The target is a DUF5615 domain-containing protein from unclassified Halobacteriales.

Target sequence: MTGRENPISVLLDENVDRQVLAYLRAEGHEGEHVVDALDTGVEDRGDIAPYARKRDHVVVTKDTDFLAMDERNHAGVFFIDDHTLTAYEIATAIIRAVDAIGDRDSLRSVVFVDNWL

Starting nanobody, numbered sequentially along the chain: QVQLQESGGGLVQSGGSLRLSCAASRNIDSLVWMGWYRQAPGNQRELVASIDKSGKIRYVDSVKGRFTISRDIAENTVYLQMNSLNPEDTAVYYCKGILRVGAGVEHYWGKGTQVTVSS

Predicted starting complex, target first:
Amino acid sequence: MTGRENPISVLLDENVDRQVLAYLRAEGHEGEHVVDALDTGVEDRGDIAPYARKRDHVVVTKDTDFLAMDERNHAGVFFIDDHTLTAYEIATAIIRAVDAIGDRDSLRSVVFVDNWL
Amino acid sequence: QVQLQESGGGLVQSGGSLRLSCAASRNIDSLVWMGWYRQAPGNQRELVASIDKSGKIRYVDSVKGRFTISRDIAENTVYLQMNSLNPEDTAVYYCKGILRVGAGVEHYWGKGTQVTVSS
């Protein structure tokens, strides 16, 4: 695969399968899982939004509190509404959304993963 | 478009109870998230309690065990039962709802209801 023009960086929340990140990396994207980020200095008490914003990560999450959050407090959210989706389905939907939207600034809001299956 | 209207605020003595209501103009089943916020003078608006579409409930630590959020889908209403009130609970209380609209979300706020807890 020749280089992807606009790779994104994601932060997978605790309840998101690590295999999602593996699939995204295979397609030229980047990211971390929150468990690994906690080992490198993410603050206790689960407030990952400042970490994601500082590192320009789009958060991949099932947590509806990210829907209530002011969009200026994060750098984008891929929200998983359907908890029955496989890691492959989640990753494939994210890849489709990134390719279709194309513009990083347009990914700073909430994107529903299941809209891209 | 969703319209939210709070009611049930008022003056109550310390140790007392109030029940706040937030009536929605559409089926609250369609809202992915609803919550109660409060704002005391000079402070930022803070989340108090929330309930999402799956029924998951969260509370801020300062109200846990004293406040209960619930919803009545038939009445399109979300409630906040506030027990063991103290003067620090004095604030304007706001209802918030989040609706999924196409590929995104819309945020809706009520106008607020005053709660005053006297010693």
């Amino acid at each position: 695969m020749t280089g992807r023009e606009n790779p994104i960086s994601v932060l997978l929340d605790e309840n998101v399968d690590r295999q999602v990140l593996a699939y995204l990396r295979a397609e030229g994207h980047e990211g971390e899982h929150v468990v690994d980020a906690l080992d490198t200095g993410v603050e206790d008490r689960g407030d990952i939004a400042p970490y994601a914003r500082k590192r320009d990560h789009v958060v991949v999450t099932k947590d509806t509190d990210f829907l209530a959050m002011d969009e200026r407090n994060h750098a984008g959210v891929f929200f998983i509404d359907d908890h029955t989706l496989t890691a492959y389905e989640i990753a494939t939907a994210i890849i489709r959304a990134v390719d279709a939207i194309g513009d990083r600034d347009s990914l700073r809001s909430v994107v529903f993963v299941d809209n891209w299956l | 478009q969703v319209q939210l209207q709070e009611s049930g605020g008022g003056l109550v003595q310390s140790g007392g109870s109030l029940r706040l209501s937030c009536a929605a103009s559409r089926n609250i089943d369609s809202l992915v998230w609803m919550g109660w916020y409060r704002q005391a003078p000079g402070n930022q608006r803070e989340l108090v309690a929330s309930i999402d579409k799956s029924g998951k409930i969260r509370y801020v630590d300062s109200v846990k065990g004293r406040f209960t959020i619930s919803r009545d889908i038939a009445e399109n209403t979300v409630y906040l039962q506030m027990n063991s009130l103290n003067p620090e609970d004095t604030a304007v209380y706001y209802c918030k709802g989040i609706l999924r609209v196409g590929a995104g979300v819309e945020h809706y706020w009520g106008k607020g209801t005053q709660v005053t807890v006297s010693s």

All structures and binding effects here are computed estimates, and none has been tested by experiment.

Q: What happens with p.Arg100Thr, in the nanobody's CDR3?

A: The mutant scores far below the starting design. Arg100 forms salt bridges with target Asp81 and Asp114, rests against Phe112 and hydrogen-bonds to Asn115. With threonine, no reliable binding pose emerges. A short, neutral side chain probably cannot span this acidic and aromatic patch.

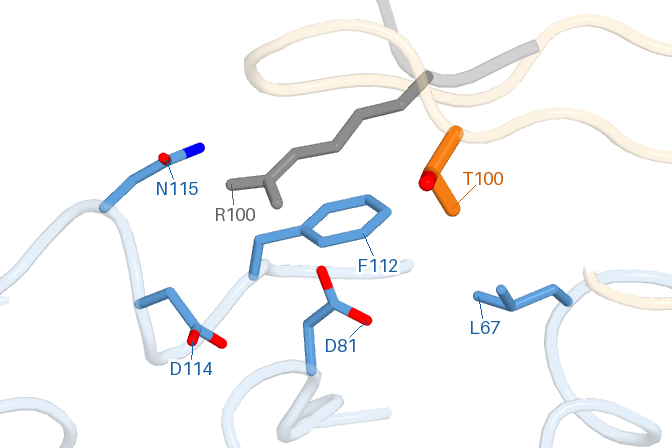
The p.Arg100Thr site by target Asp81, Phe112, Asp114 and Asn115, with the old side chain gray, the new one orange and target residues blue. Only one of the repeated predictions is pictured each time, with dashes for its possible hydrogen bonds; a bond that most other predictions lack is treated as absent in the text.

Q: And a bigger residue there, p.Arg100Trp?

A: Predicted affinity is far lower, and the pose is again uncertain. Tryptophan has size, but lacks arginine's flexibility and positive charge, which suggests that bulk alone does not satisfy this patch.

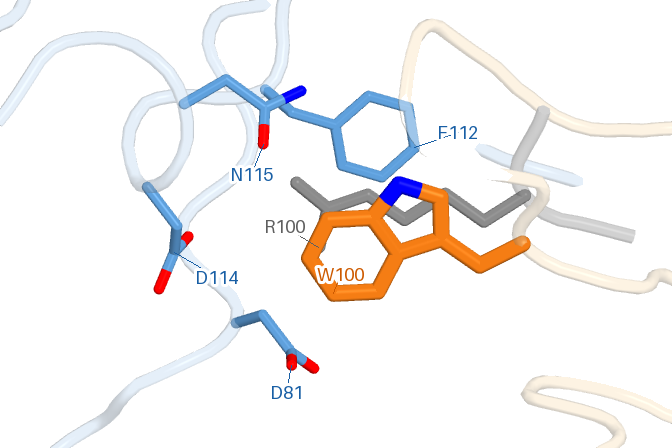
The p.Arg100Trp substitution with target Asp81, Phe112, Asp114 and Asn115.

Q: How does p.Asp52Phe fare in CDR2?

A: It brings a large predicted loss. Asp52 sits against target Thr64, in a helix, and hydrogen-bonds to it. Phenylalanine cannot make that bond and needs more room, either of which could explain why the mutant cannot be placed with confidence.

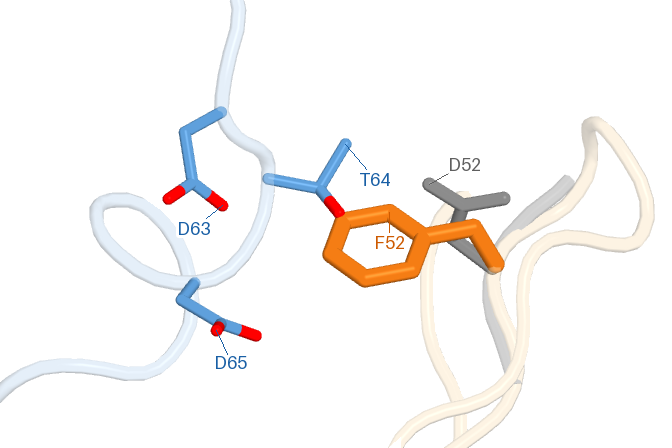
The p.Asp52Phe mutant laid onto the earlier pose, near target Asp63, Thr64 and Asp65.

Q: What does p.Gly102Tyr do in CDR3?

A: This mutant ranks better and becomes the working design. Position 102 hydrogen-bonds to target Asn115 through its backbone, both before and after, and the nanobody's Val105 now also touches target Leu67. The ring has no contact of its own to explain the gain, so the effect may come through the loop's shape.

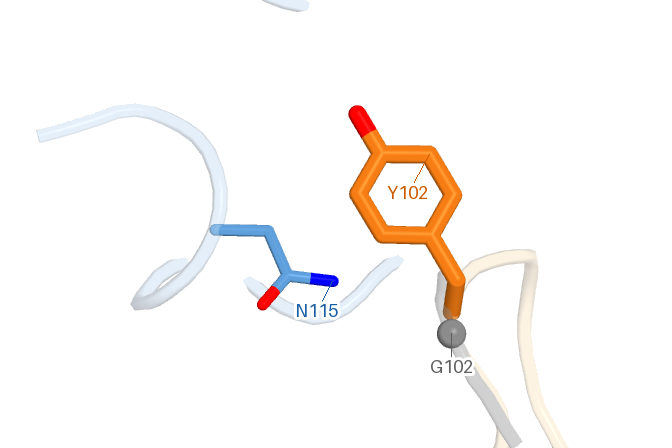
The p.Gly102Tyr substitution beside target Asn115.

Q: What about a tyrosine in CDR2, p.Ser50Tyr?

A: The mutant is predicted to bind much more weakly than the working design. Ser50 only grazes target Asp65, whereas tyrosine presses against it and hydrogen-bonds to its side chain and backbone. Meanwhile the nanobody's Trp33 loses its own bond to Asp65, Arg100 loses target Asp114, and Val105 leaves target Leu67. The new contacts seem to displace more useful ones.

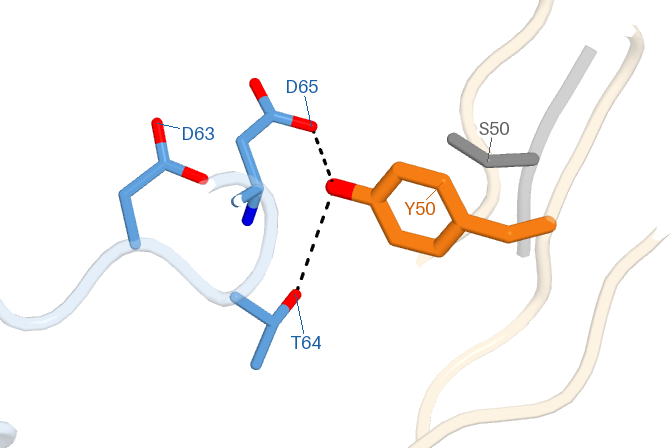
The p.Ser50Tyr substitution with target Asp63, Thr64 and Asp65.

Q: Suppose p.Asp52Ile, p.Ile98Lys and p.Arg100Gln come together?

A: The combination ranks far worse, with no dependable pose. Besides removing the hydrogen bond to target Thr64 and the charge at 100, it puts a charge where CDR3's Ile98 lies against nonpolar target Leu67 and Ala68. Any of these could contribute.

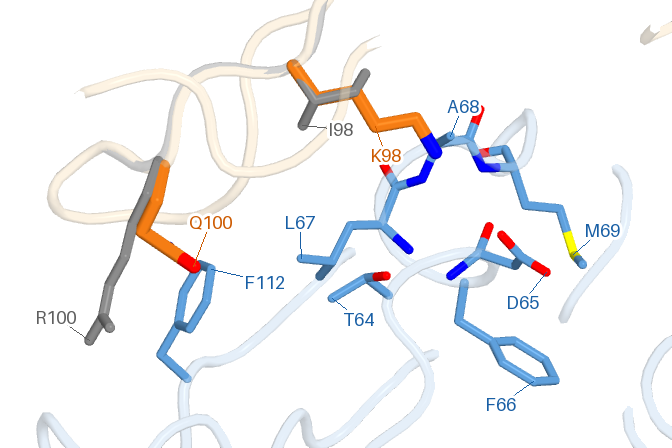
The p.Arg100Gln and p.Ile98Lys substitutions laid onto the earlier pose, near target Leu67, Ala68 and Phe112.

Q: How do p.Trp33Arg, p.Arg58Gln and p.Arg100Tyr perform as a set?

A: They score far below the working design. In CDR1, Trp33 covers target Thr64 and Ala68 while bonding to Asp65, and in CDR2, Arg58 pairs with target Asp63 and Asp65. With these residues and Arg100 all replaced, the model settles on no convincing pose, and the blame cannot be divided.

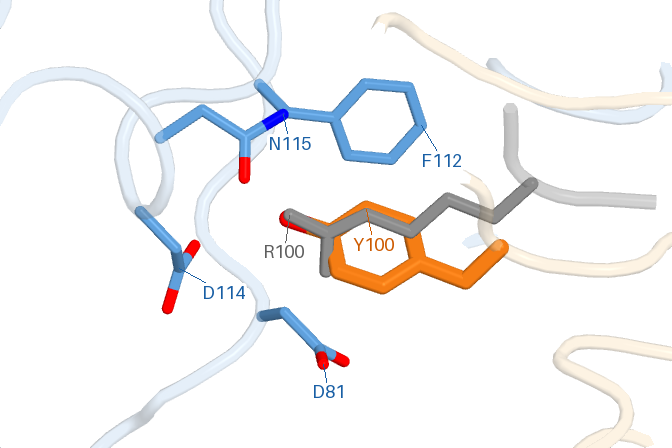
The p.Arg100Tyr site with target Asp81, Phe112, Asp114 and Asn115.

Q: What comes of pairing p.Asp52Leu with p.Arg100Gln?

A: The predicted loss is large, and the binding mode is unresolved. Leucine cannot hydrogen-bond to target Thr64, and glutamine offers no charge to target Asp81 or Asp114. Ile98 stays this time, so keeping it is not enough to offset changes at 52 and 100.

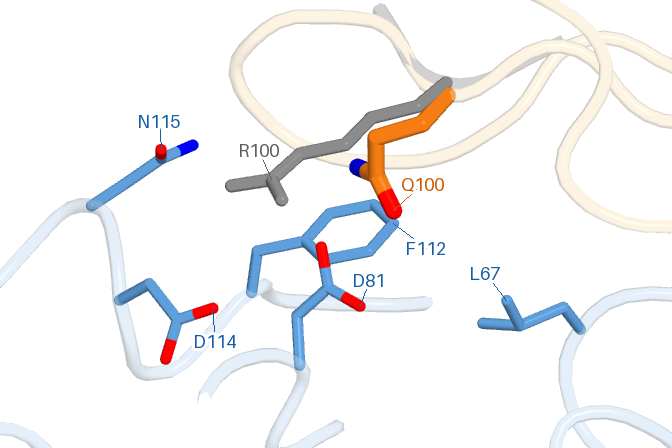
The p.Arg100Gln substitution laid onto the earlier pose, near target Asp81, Phe112, Asp114 and Asn115.

Q: Where do p.Val32Tyr, p.Trp33Leu and p.Arg100Asn lead?

A: They give a much lower predicted affinity, in a shifted pose. CDR1 position 32 moves from target Leu67 to Phe112 and Asp81, hydrogen-bonding to the latter. Leu33 touches target Leu67 and Ala68 but has no bond to Asp65, while Asn100 keeps target Phe112 and Asn115 without salt bridges. The nanobody's Tyr37 and Leu47 reach target Ala68 as its Lys96 and Ile98 let go. The new arrangement appears to be a poor exchange for the old.

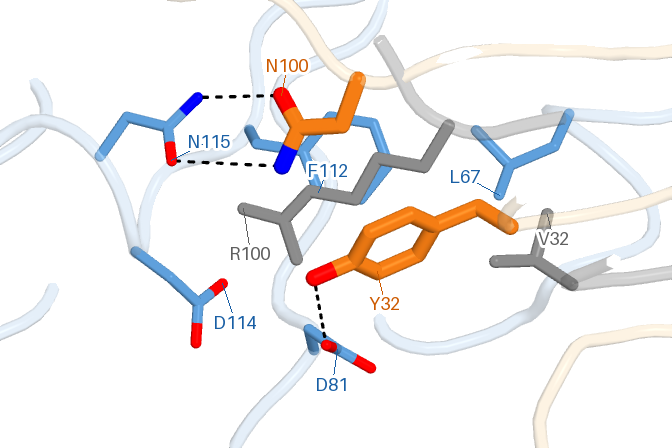
The p.Arg100Asn and p.Val32Tyr substitutions among target Leu67, Asp81, Phe112 and Asn115.

Q: What is the effect of p.Arg58Lys with p.Ile98Val?

A: The pair yields a predicted gain, and both substitutions join the working design. Lys58 retains the salt bridges to target Asp63 and Asp65 and adds close packing against Asp65. Val98 still covers target Leu67 and Ala68. Nearby, the nanobody's His107 gains a hydrogen bond to the Leu67 backbone, though its Lys56 loses a salt bridge to Asp63. Slightly smaller side chains may allow a closer fit, but neither can be credited alone.

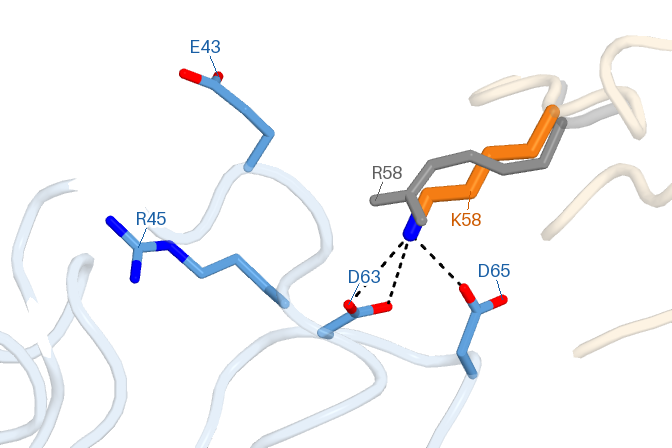
The p.Arg58Lys substitution with target Glu43, Arg45, Asp63 and Asp65.

Q: How does CDR3 respond to p.Arg100Lys, p.Tyr102Gly and p.Ala103Tyr?

A: The mutant is predicted to bind more tightly and takes over as the working design. Ala103 only brushes target Val110, but Tyr103 nestles against target Ile101, Val111, Asn115 and Trp116, and makes a backbone-to-backbone hydrogen bond with Phe112 in a strand. Lys100 keeps target Phe112 and Asn115 while giving up the Asp81 salt bridge, and the restored Gly102 still bonds to Asn115. Burying the ring in a largely hydrophobic patch is a plausible cause, although the substitutions arrive together.

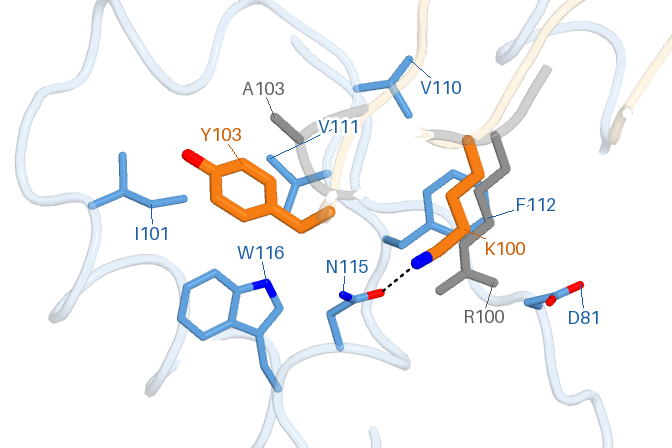
The p.Ala103Tyr and p.Arg100Lys substitutions with target Asp81, Ile101, Val111, Phe112, Asn115 and Trp116.

Q: What follows from p.Ser50Gly plus p.Gly102Pro?

A: This mutant ranks far worse. Gly50 has no stable contact, and Pro102 loses the backbone bond to target Asn115, perhaps because proline restricts the loop and has no amide hydrogen. The nanobody's Lys100 also releases Asn115, while its Trp33 and Lys58 lose their links to target Asp65 and Asp63, respectively. Either substitution may be involved.

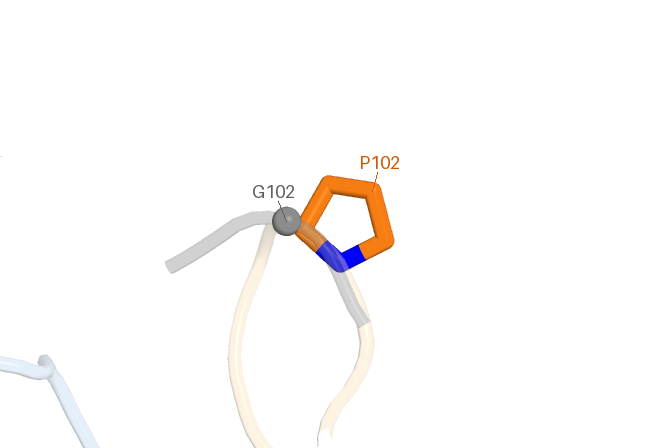
The p.Gly102Pro site, with no target residue near enough to be drawn.

Q: What if the only change is p.Tyr103Ile?

A: Predicted affinity is much lower. The backbone bond to target Phe112 survives, but the packing against Ile101, Val111, Asn115 and Trp116 disappears. This single substitution argues that the tyrosine side chain matters, and that a smaller, branched hydrophobe cannot stand in for it.

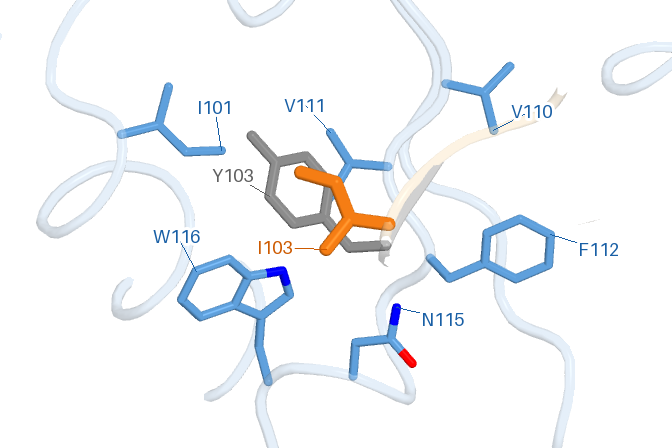
The p.Tyr103Ile substitution facing target Ile101, Val111, Phe112, Asn115 and Trp116.

Q: How does the design take p.Lys100Arg with p.Val105Ile?

A: The result is a large predicted loss. Arg100 regains salt bridges to target Asp81 and Asp114, and Ile105 adds target Leu67 to valine's contacts with Val110 and Phe112. Yet the nanobody's Tyr103 loses target Ile101, Val111 and its backbone bond to Phe112. One or both larger residues may pull the tyrosine out of place, at a cost the added contacts do not repay.

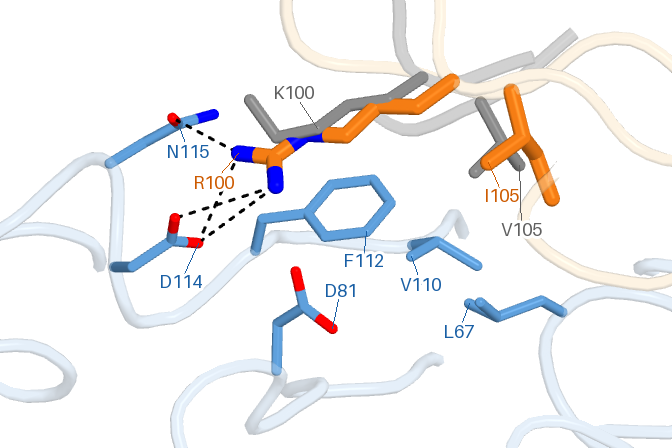
The p.Lys100Arg and p.Val105Ile substitutions with target Leu67, Asp81, Val110, Phe112 and Asp114.

Q: What do p.Lys96Arg and p.Val98Tyr do in CDR3?

A: The mutant scores far below the working design. Lys96 hydrogen-bonds to the backbone of target Ala68, whereas arginine merely skims target Glu71. Tyr98 keeps target Leu67 but trades Ala68 for Phe112. The whole pose moves: the nanobody's Val32 leaves Leu67 for Asp81, and its Trp33 leaves Thr64 and Asp65 for Leu67. There may be too little room here for the added bulk.

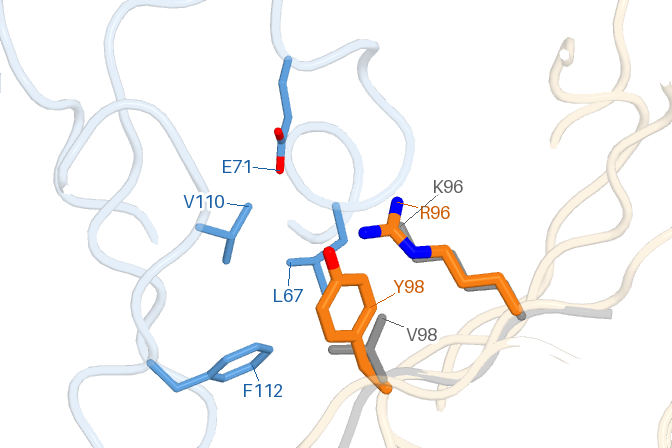
The p.Val98Tyr and p.Lys96Arg substitutions, with the old binder laid onto the new pose, near target Leu67, Glu71 and Phe112.

Q: How about p.Trp33Tyr, p.Lys58Tyr and p.His107Lys?

A: Binding is predicted to be much weaker, and no trustworthy pose is found. The replaced residues all meet the stretch from target Asp63 to Ala68, with CDR3's His107 resting on Ala68 and bonding to the Leu67 backbone. Their individual effects cannot be separated.

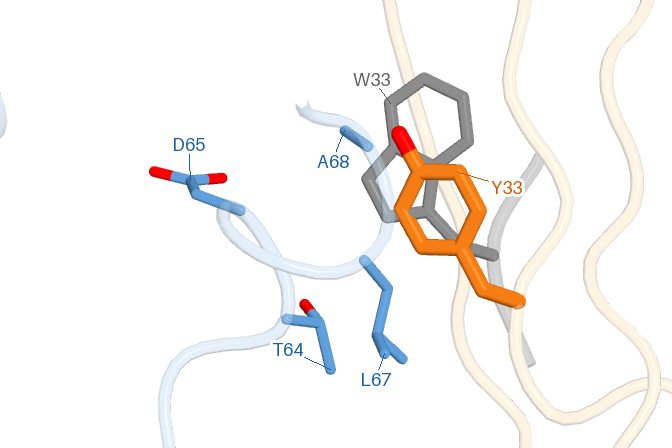
The p.Trp33Tyr substitution with target Thr64, Asp65, Leu67 and Ala68.

Q: What does p.Gly102Tyr do in the present working design?

A: This time it ranks far worse. Position 102 loses its backbone bond to target Asn115, the nanobody's Lys100 loses its bond there too, and Tyr103 slips off target Ile101 and Val111. The earlier gain came with alanine at 103, so the loop may need glycine's flexibility at 102 only when it has to seat the neighboring tyrosine.

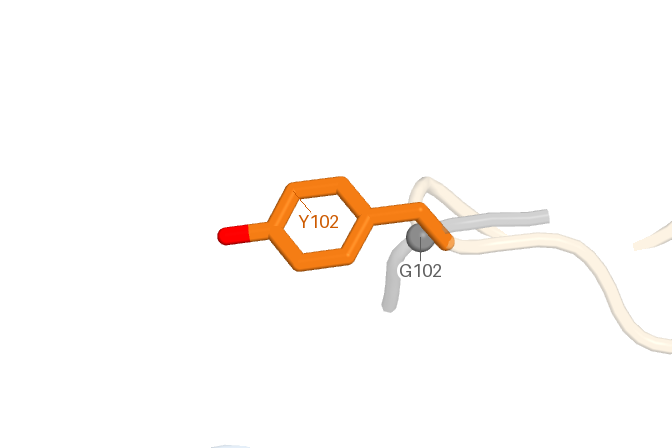
The p.Gly102Tyr site, where no target residue lies close enough to be shown.

Q: And on the other side of Tyr103, p.Gly104Leu?

A: Predicted affinity is lower, though not drastically. Neither glycine nor leucine makes much contact here, so the effect is probably indirect. Tyr103 shifts from target Ile101 toward Phe112 and Asp114, Lys100 swaps its bond to target Asn115 for a salt bridge to Asp81, and Val32 leaves target Leu67.

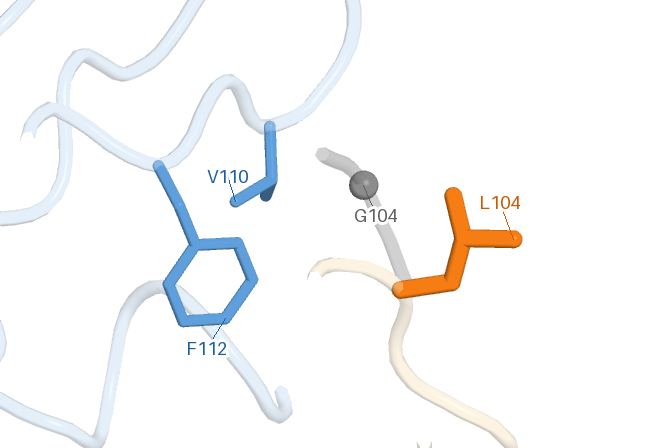
The p.Gly104Leu substitution beside target Val110 and Phe112.

Q: What happens in CDR2 with p.Lys58Met?

A: The mutant scores about level with the working design, which keeps its lysine. Methionine loses the salt bridges to target Asp63 and Asp65 and makes no lasting contact. Those ion pairs apparently add little, perhaps because charged groups pay to shed their water before pairing.

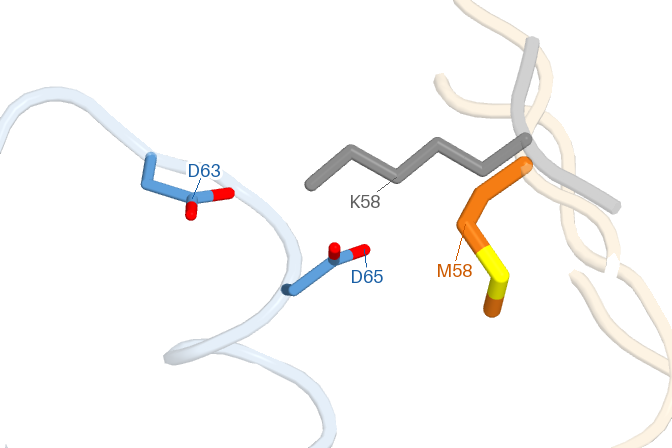
The p.Lys58Met substitution with target Asp63 and Asp65.

The best design overall carries p.Arg58Lys, p.Ile98Val, p.Arg100Lys and p.Ala103Tyr, with position 102 back at glycine. It ranks far better than the start, and its interface is predicted with confidence.

Final sequence: QVQLQESGGGLVQSGGSLRLSCAASRNIDSLVWMGWYRQAPGNQRELVASIDKSGKIKYVDSVKGRFTISRDIAENTVYLQMNSLNPEDTAVYYCKGVLKVGYGVEHYWGKGTQVTVSS

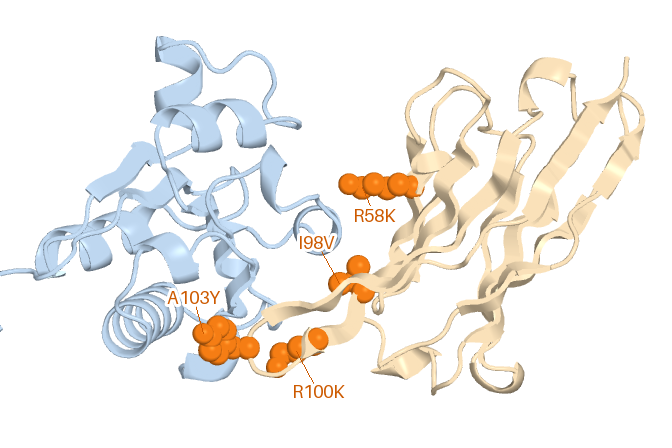
The final complex, with the target pale blue, the nanobody pale orange and the side chains that differ from the start as orange spheres.

The predictions favor a binder that holds two parts of this target. At the strand around target Phe112 and the adjoining Ile101, Asn115 and Trp116, they favor tyrosine at nanobody position 103, with glycines at 102 and 104 and valine at 105. Position 100 does best with a long, flexible, positive side chain, which is lysine in the best design even without a salt bridge.

Along the helix from target Thr64 to Ala68, they favor the nanobody's Trp33 and a small hydrogen-bonding residue such as Asp52 against Thr64, compact hydrophobes at 32 and 98 against Leu67, and Lys96 and His107 bonding to the target backbone. Most of these preferences rest on contacts and combined substitutions, so they are less certain. The charge at 58 appears optional.

The predictions disfavor bulky residues at 50 and 52, neutral replacements at 100, and anything that unseats Tyr103. An added hydrogen bond or salt bridge is not expected to help when it displaces that ring or Trp33.